# Substitutions in a minibinder against an Agaricales DUF6593 protein

The target was a DUF6593 domain-containing protein from Agaricales.

Target sequence: MTTAPSTTYDLFFTGRDDPRACIVIGEDIKPVYFSFETRERNQLMSPSIKTTVYRNGSEQLCATLDWSPGNHLGSVTVVGTNRHLPMSHFVMPGSSPNARAFVSTADGKRYEWRRLRETPTSYDLYSAANIRIAVFRRYAQATVVGPSHGLFQYTFINDPLLVDALLALCINRWIDLHGL

Starting minibinder sequence: GLEKYQDLIERIAQVTDAKELEALAKELVRELVRDYKDEGELREIAKEIGKEVVKHRPKSKFMKRQPPDVQAKLVADQLLGLALEYKEEEAAR

Predicted starting complex, target first:
């Protein structure tokens, strides 16, 4: 039985200030690296927008987000899990109007991001047991990893859950930024 | 080459203060956007700068934990991201 971790892991959002085109860097205790890269195909035949999510310096593809025209929601593919589904099925209504849920392939359990009313660019991640297991906060400051515009702090060690949570956060932020 | 950026590259590798790192990174980005207009060119020069920063053995505790190829990619990705953001800000001005 795994003992409860008392450790908080930090992820710094850096690079472009765009949930679909940013760099996410962990430090010290759990040095992970994610990149969100968005390409827009502006061909006359078929405009499309695709976000590719890499881990470990672009060597490991984690997921793709295929957005509908006009920055509307589209589909998400999670590599290694055979999941390909609409974003509206990946991120579902949560326990309140300010919350949206997802089911993680890591354990089949339900989690939800809850948007803070007082600071609507901030989110808290809750487990099915109603325990806060991560937070996302906006800021603009120099950090030990360079300029940063967001801080994601979490207390779990499950890497597939982390991928799902980051994907869900990206979609939640996009919905809220664009009033979708 | 990279000779016009070597002073900034060395200083970026040696800095351990986050605020100084931000200022140096922004200064380098301003130079890159002046010299390279195309995103493909910016991507390629950012990759070369990342490799060069690693040659100067970054003093940052976080960077030293990473393998050299990851260090180079981190620098390149951060510089490219900042450069593209700077271009967007300049275009909006």
């Amino acid at each position: 039985m795994t003992t409860a971790p008392s450790t908080t892991y930090d992820l710094f959002f850096t690079g472009r200030d765009d949930p679909r085109a940013c760099i996410v860097i962990g430090e010290d205790i759990k040095p992970v690296y994610f990149s969100f890269e968005t390409r827009e195909r502006n061909q006359l035949m078929s405009p499309s927008i695709k976000t590719t999510v890499y881990r470990n310096g672009s060597e490991q593809l984690c997921a793709t987000l295929d957005w509908s025209p006009g920055n509307h929601l589209g589909s998400v593919t999670v590599v290694g899990t055979n999941r390909h589904l609409p974003m509206s099925h990946f991120v579902m209504p949560g326990s309140s109007p300010n919350a949206r849920a997802f089911v993680s392939t890591a354990d089949g359990k339900r989690y939800e991001w809850r948007r803070l009313r007082e600071t609507p660019t901030s989110y808290d991640l809750y487990s099915a047991a109603n325990i806060r297991i991560a937070v996302f906060r906006r800021y603009a400051q120099a950090t030990v990893v360079g300029p940063s515009h967001g801080l994601f702090q979490y207390t779990f060690i499950n890497d597939p859950l982390l991928v799902d949570a980051l994907l869900a956060l990206c979609i939640n932020r996009w919905i809220d930024l664009h009033g979708l | 080459g990279l000779e016009k950026y070597q002073d900034l590259i060395e200083r970026i590798a040696q800095v351990t203060d986050a605020k100084e790192l931000e200022a140096l990174a922004k200064e380098l980005v301003r130079e890159l956007v002046r010299d390279y207009k195309d995103e493909g060119e910016l991507r390629e020069i950012a990759k070369e700068i990342g490799k060069e920063v690693v040659k100067h053995r970054p003093k940052s505790k976080f960077m030293k934990r990473q393998p050299p190829d990851v260090q180079a990619k981190l620098v390149a990705d951060q510089l490219l991201g900042l450069a593209l953001e700077y271009k967007e800000e300049e275009a909006a001005r």

Every structure described here, and every gain or loss in binding, was a computational estimate rather than a measurement.

## The binder's fourth and fifth helices

The first variant changed Gly81 to Pro in the binder's fifth helix, and predicted binding was reduced. Neither it nor the starting design could be placed reliably on the target, so contacts offered no explanation, although proline generally disrupts helices.

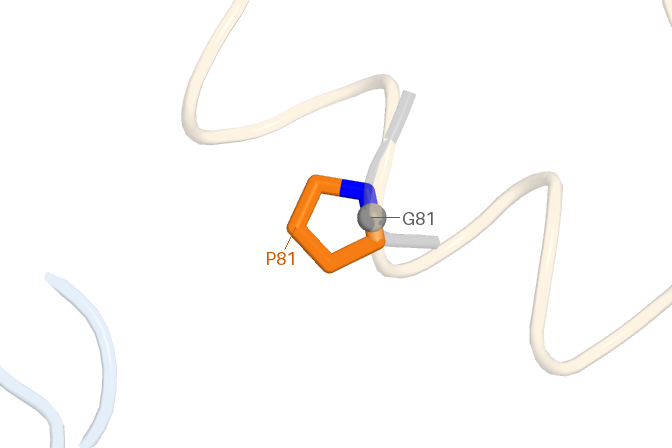
Gly81 to Pro, with the old binder laid onto the new pose, the old residue gray and the new orange; target residues, blue in other close-ups, are too distant to be drawn. Only one of the repeated predictions is pictured each time, with dashes for its possible hydrogen bonds; the description keeps to bonds found in a majority of the models.

Changing Lys73 to Arg, in the same helix, was also predicted to be harmful. The positive charge was preserved, but the binder's placement remained uncertain and the cause unclear.

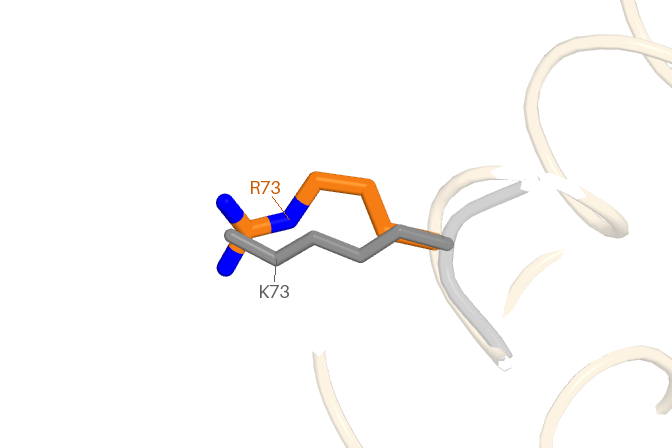
Lys73 to Arg, with the old binder laid onto the new pose and no target residue near enough to draw.

The next variant combined Lys61 to Arg, in the fourth helix, with Lys73 to His, and predicted binding fell. With no dependable model of the complex and neither substitution tested alone, the loss could not be assigned. The starting design remained the current lead.

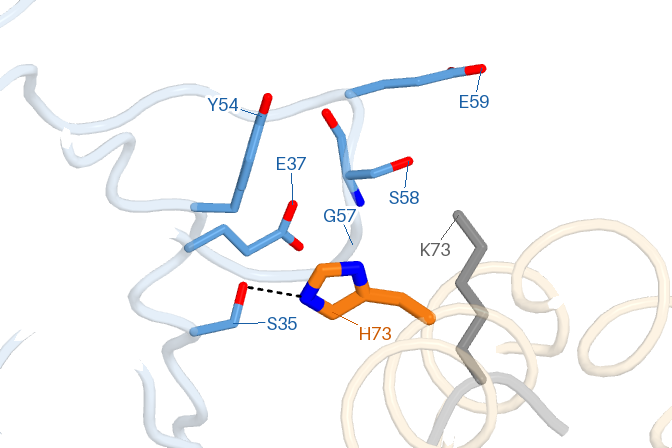
Lys73 to His, with target residues Ser35, Glu37, Tyr54, Gly57, Ser58 and Glu59.

## The second helix and the loop at binder position 66

Ala18 to Pro in the second helix, together with Gln66 to Phe in the loop before the fifth, greatly improved predicted binding. The binder now took a well-defined position, with Pro18 against the target's Ala142, Thr143 and Val144, and Phe66 against its Pro31 and Val32. Both rings plausibly suited these largely nonpolar patches, but their separate contributions were unknown. This variant became the current lead, carrying both substitutions forward.

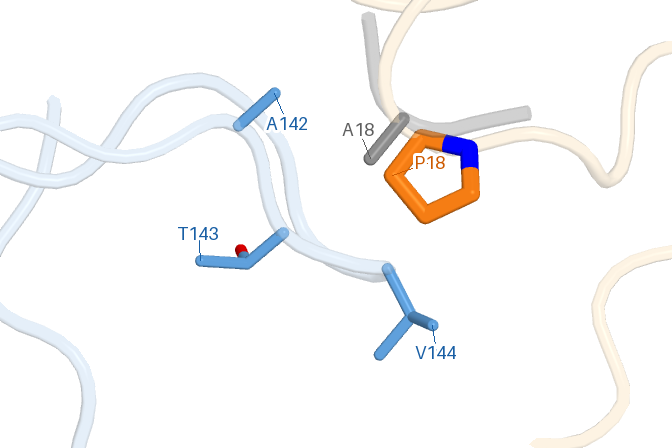
Ala18 to Pro, with target residues Ala142, Thr143 and Val144.

Pairing Phe66 to Met with Glu88 to Tyr, in the fifth helix, was predicted to be very harmful. Met66 lay against the target's Tyr33 instead of Pro31 and Val32. Glu88 had formed a salt bridge with the target's Arg16, whereas the uncharged Tyr88 found no lasting partner. The binder also shifted, bringing its Arg43 near the similarly charged Arg16 and taking its Glu22 off the target's Pro147, among other changes. Either substitution could have been responsible, and neither was kept.

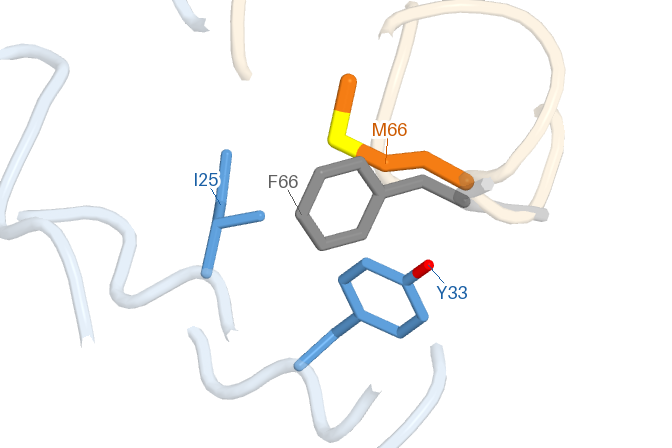
Phe66 to Met, with the old binder laid onto the new pose and target residues Ile25 and Tyr33.

## The face of the fifth helix and its adjoining loop

With Leu74 to Phe, predicted binding was reduced. Leu74 had rested on Ile25 and Tyr33 in the target's strands, and the larger ring kept both while also reaching Ile23 and Val145. Elsewhere, the binder's Gln78 gained a hydrogen bond to the target's Thr14. These added contacts did not explain the decline, a reminder that touching more of the target need not make a better design.

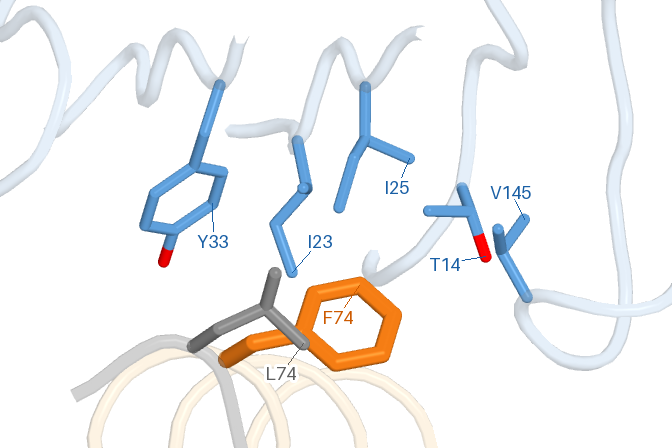
Leu74 to Phe, with target residues Thr14, Ile23, Ile25, Tyr33 and Val145.

Changing Lys73 to Leu sharply reduced predicted binding. In the current lead, Lys73 formed a salt bridge with the target's Glu37 and lay against its Gly57 and Ser58. The variant could no longer be placed with confidence. Leucine probably suited this polar site poorly, having no charge to pair with the glutamate. Arginine had also fared worse in the starting design, so charge alone might not be enough.

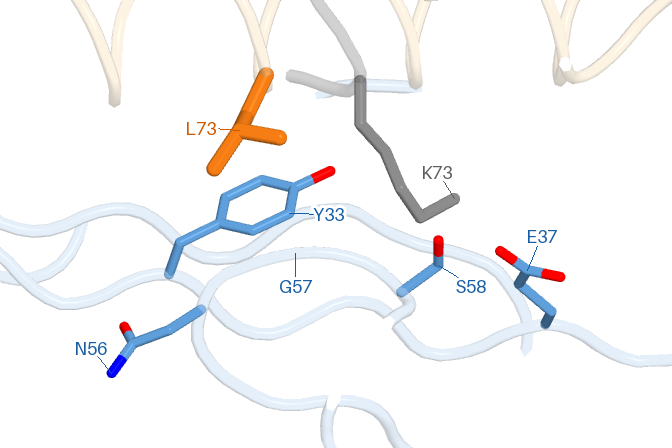
Lys73 to Leu, with target residues Tyr33, Glu37, Asn56, Gly57 and Ser58.

A variant carrying Phe66 to Val and Gly81 to Gln was predicted to be strongly harmful. Phe66 had covered the target's Pro31 and Val32, and Gly81 had just grazed its Gly15 and Arg16, but the variant had no reliable binding position. Valine may have been too short, or glutamine too bulky; the pairing could not distinguish these possibilities.

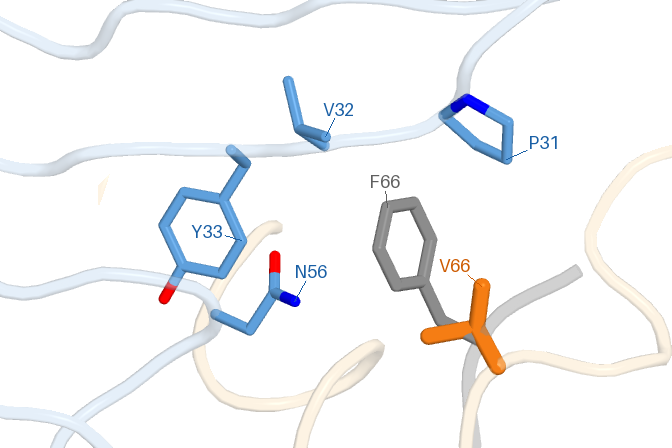
Phe66 to Val, with the variant laid onto the earlier design's pose and target residues Pro31, Val32, Tyr33 and Asn56.

After Gln78 to His, predicted binding dropped steeply. Gln78 had touched the target's Thr14 and Ile25 and made a hydrogen bond to the backbone of its Val145. With histidine, the arrangement of the complex became uncertain. Histidine can form hydrogen bonds too, but its rigid ring may not have matched the reach and angle of glutamine's flexible side chain.

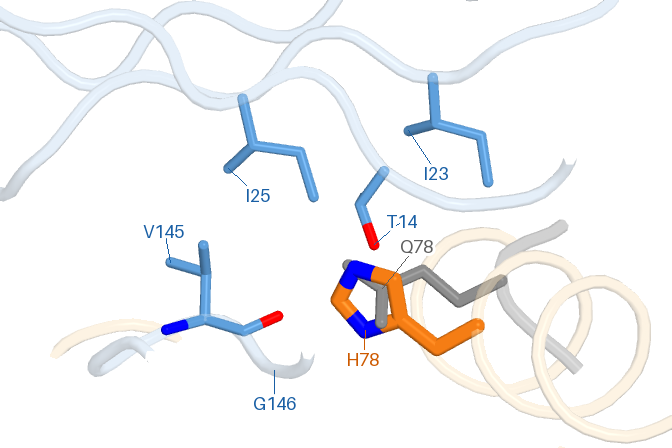
Gln78 to His, with target residues Thr14, Ile23, Ile25, Val145 and Gly146.

The single substitution Gly81 to Ile was predicted to be very harmful. Glycine's glancing contact with the target's Gly15 and Arg16 gave way to an unreliable placement. Having no side chain probably let glycine bring the helix close to that target loop, a reading consistent with the proline and glutamine variants. The current lead still carried only Pro18 and Phe66 as substitutions.

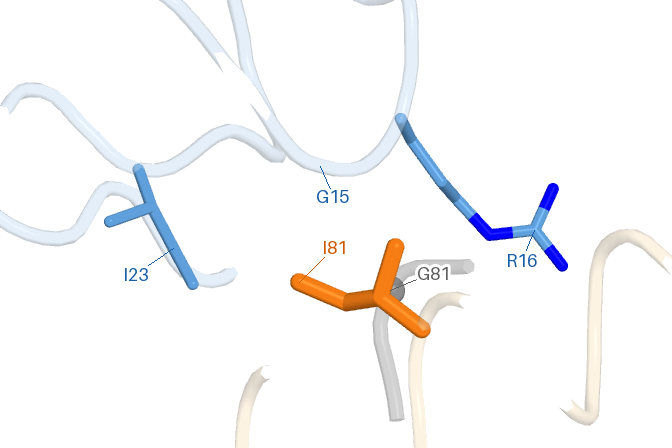
Gly81 to Ile, with target residues Gly15, Arg16 and Ile23.

## Around the target's Pro31 and Pro147

Changing Arg65 to Lys in the fourth helix improved predicted binding. Arginine had made a hydrogen bond to the backbone of the target's Asp28 and leaned on its Pro31. Lysine kept both interactions and added a salt bridge with Asp28. Since both residues are positive, the benefit probably came from geometry, with the shorter lysine placing its charge nearer the carboxylate. Lys65 joined the current lead.

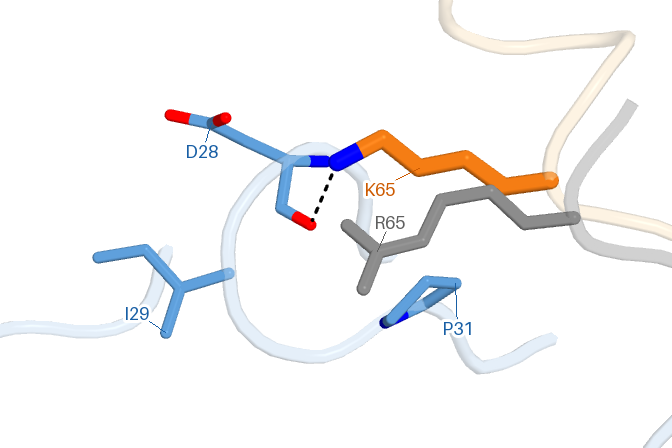
Arg65 to Lys, with target residues Asp28, Ile29 and Pro31.

Glu22 to Arg, in the second helix, greatly reduced predicted binding. Glu22 had sat against the target's Ala142 and Pro147, and the variant lacked a trustworthy placement. The glutamate had no salt bridge with the target to lose, so its contacts did not reveal whether the reversed charge or the greater length mattered.

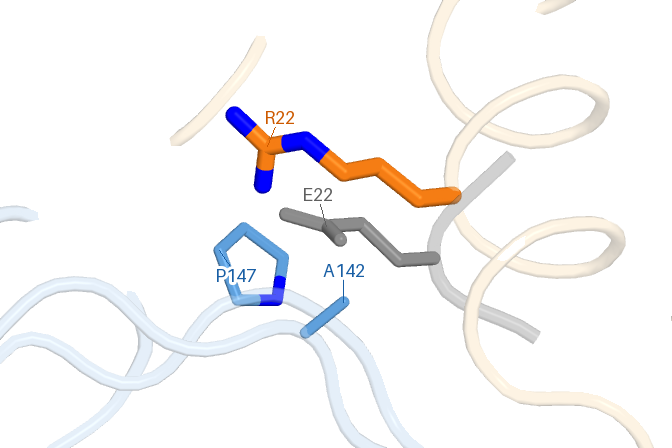
Glu22 to Arg, with target residues Ala142 and Pro147.

Changing Phe66 to Trp was predicted to be highly harmful. In the current lead, Phe66 touched the target's Pro31, Val32 and Tyr33, and tryptophan retained these while adding Ile25. However, the binder's Lys65 lost both its hydrogen bond to the Asp28 backbone and its packing against Pro31, and the binder's Leu21 left the target's Gly146. The larger ring may have made room for itself at the expense of other contacts.

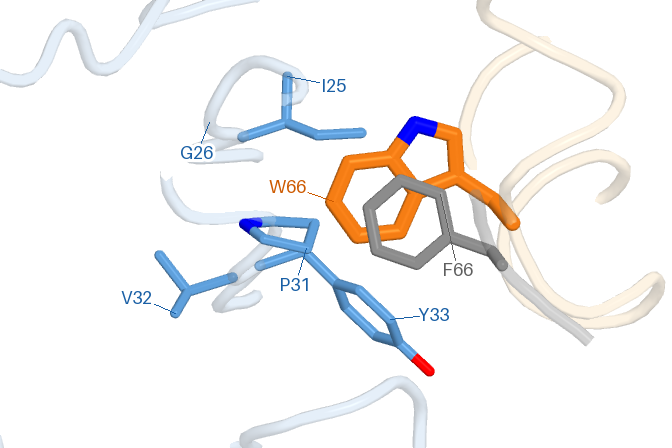
Phe66 to Trp, with target residues Ile25, Gly26, Pro31, Val32 and Tyr33.

When Leu21 to Phe, in the second helix, accompanied Phe66 to Lys, predicted binding was again much reduced. No dependable complex emerged. Phenylalanine may have crowded the spot where Leu21 met the target's Gly146, and lysine would have brought a charge to the largely nonpolar patch at its Pro31, Val32 and Tyr33. Neither effect was isolated, and the current lead stayed as it was.

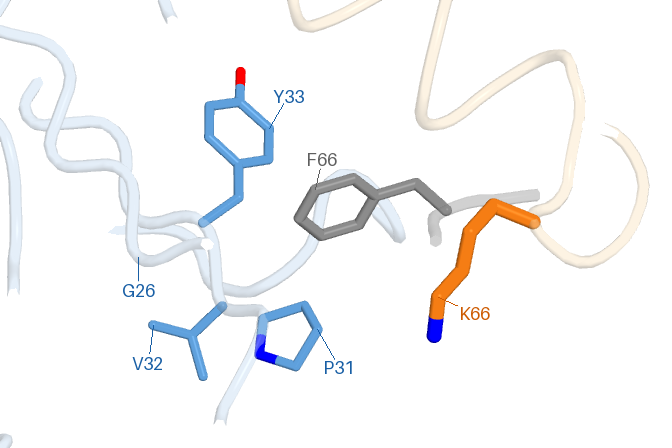
Phe66 to Lys, with the variant laid onto the earlier design's pose and target residues Gly26, Pro31, Val32 and Tyr33.

Ala25 to Gln, in the second helix, was predicted to be very helpful. Alanine had made no consistent contact, whereas glutamine formed a hydrogen bond to the backbone of the target's Val145. Its longer, polar side chain probably spanned a gap that a methyl group could not.

Other contacts rearranged as well. The binder's Leu21 moved from the target's Gly146 to Val145, and the binder's Phe62 gained packing against the target's Gly26 and Pro31. Meanwhile, Glu22 lost contact with the target's Ala142, and Lys65 lost its hydrogen bond to the Asp28 backbone. This variant became the current lead.

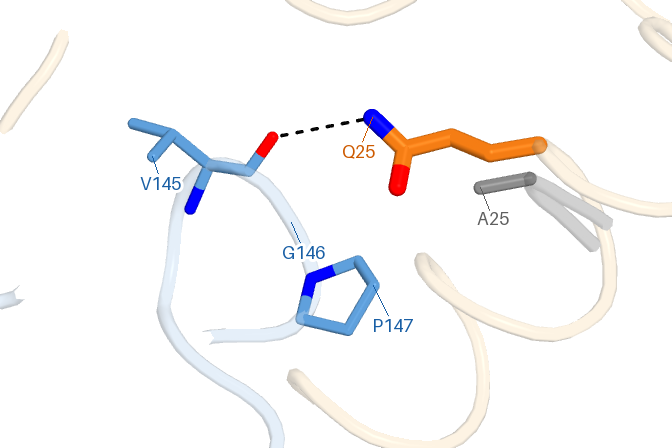
Ala25 to Gln, with target residues Val145, Gly146 and Pro147.

## The interface as a whole

The best design overall combined Ala18 to Pro, Ala25 to Gln, Arg65 to Lys and Gln66 to Phe. Its predicted binding was greatly improved over the start, and its interface was modelled with confidence.

Final sequence: GLEKYQDLIERIAQVTDPKELEALQKELVRELVRDYKDEGELREIAKEIGKEVVKHRPKSKFMKKFPPDVQAKLVADQLLGLALEYKEEEAAR

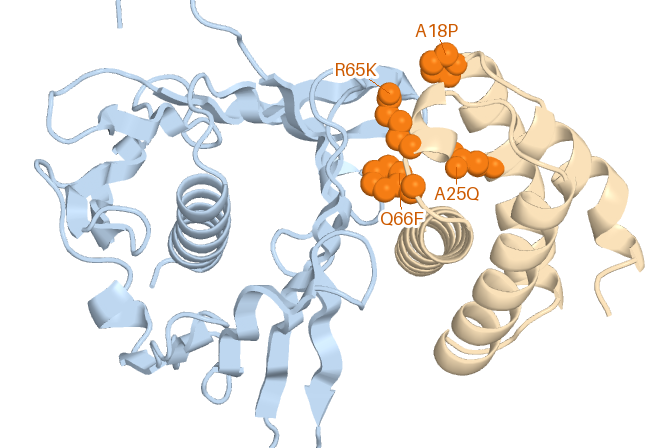
The final complex, with the target pale blue, the binder pale orange and the side chains that differ from the start as orange spheres.

Along the target's stretch from Ala142 to Pro147, the predictions favored close packing plus a backbone hydrogen bond. The binder's Pro18, Leu21 and Glu22 supplied packing, and Gln25 supplied an amide long enough to reach Val145. Around the target's Pro31, they favored phenylalanine at binder position 66, supported by Phe62, and lysine over arginine at 65, although its salt bridge was absent from the final model.

On the binder's fifth helix, the favored design paired a positive Lys73 with the target's Glu37, and negative Glu85 and Glu88 with its Arg16. It kept a medium-sized nonpolar residue at position 74, a hydrogen-bonding glutamine at 78 and glycine at 81.

The predictions argued against larger side chains than Phe66, Leu74 or Gly81, and against replacing Lys73, putting histidine at 78 or putting arginine at 22. Evidence against changing Leu21 or Glu88, or using methionine, valine or lysine at 66, came only from paired substitutions and was less certain.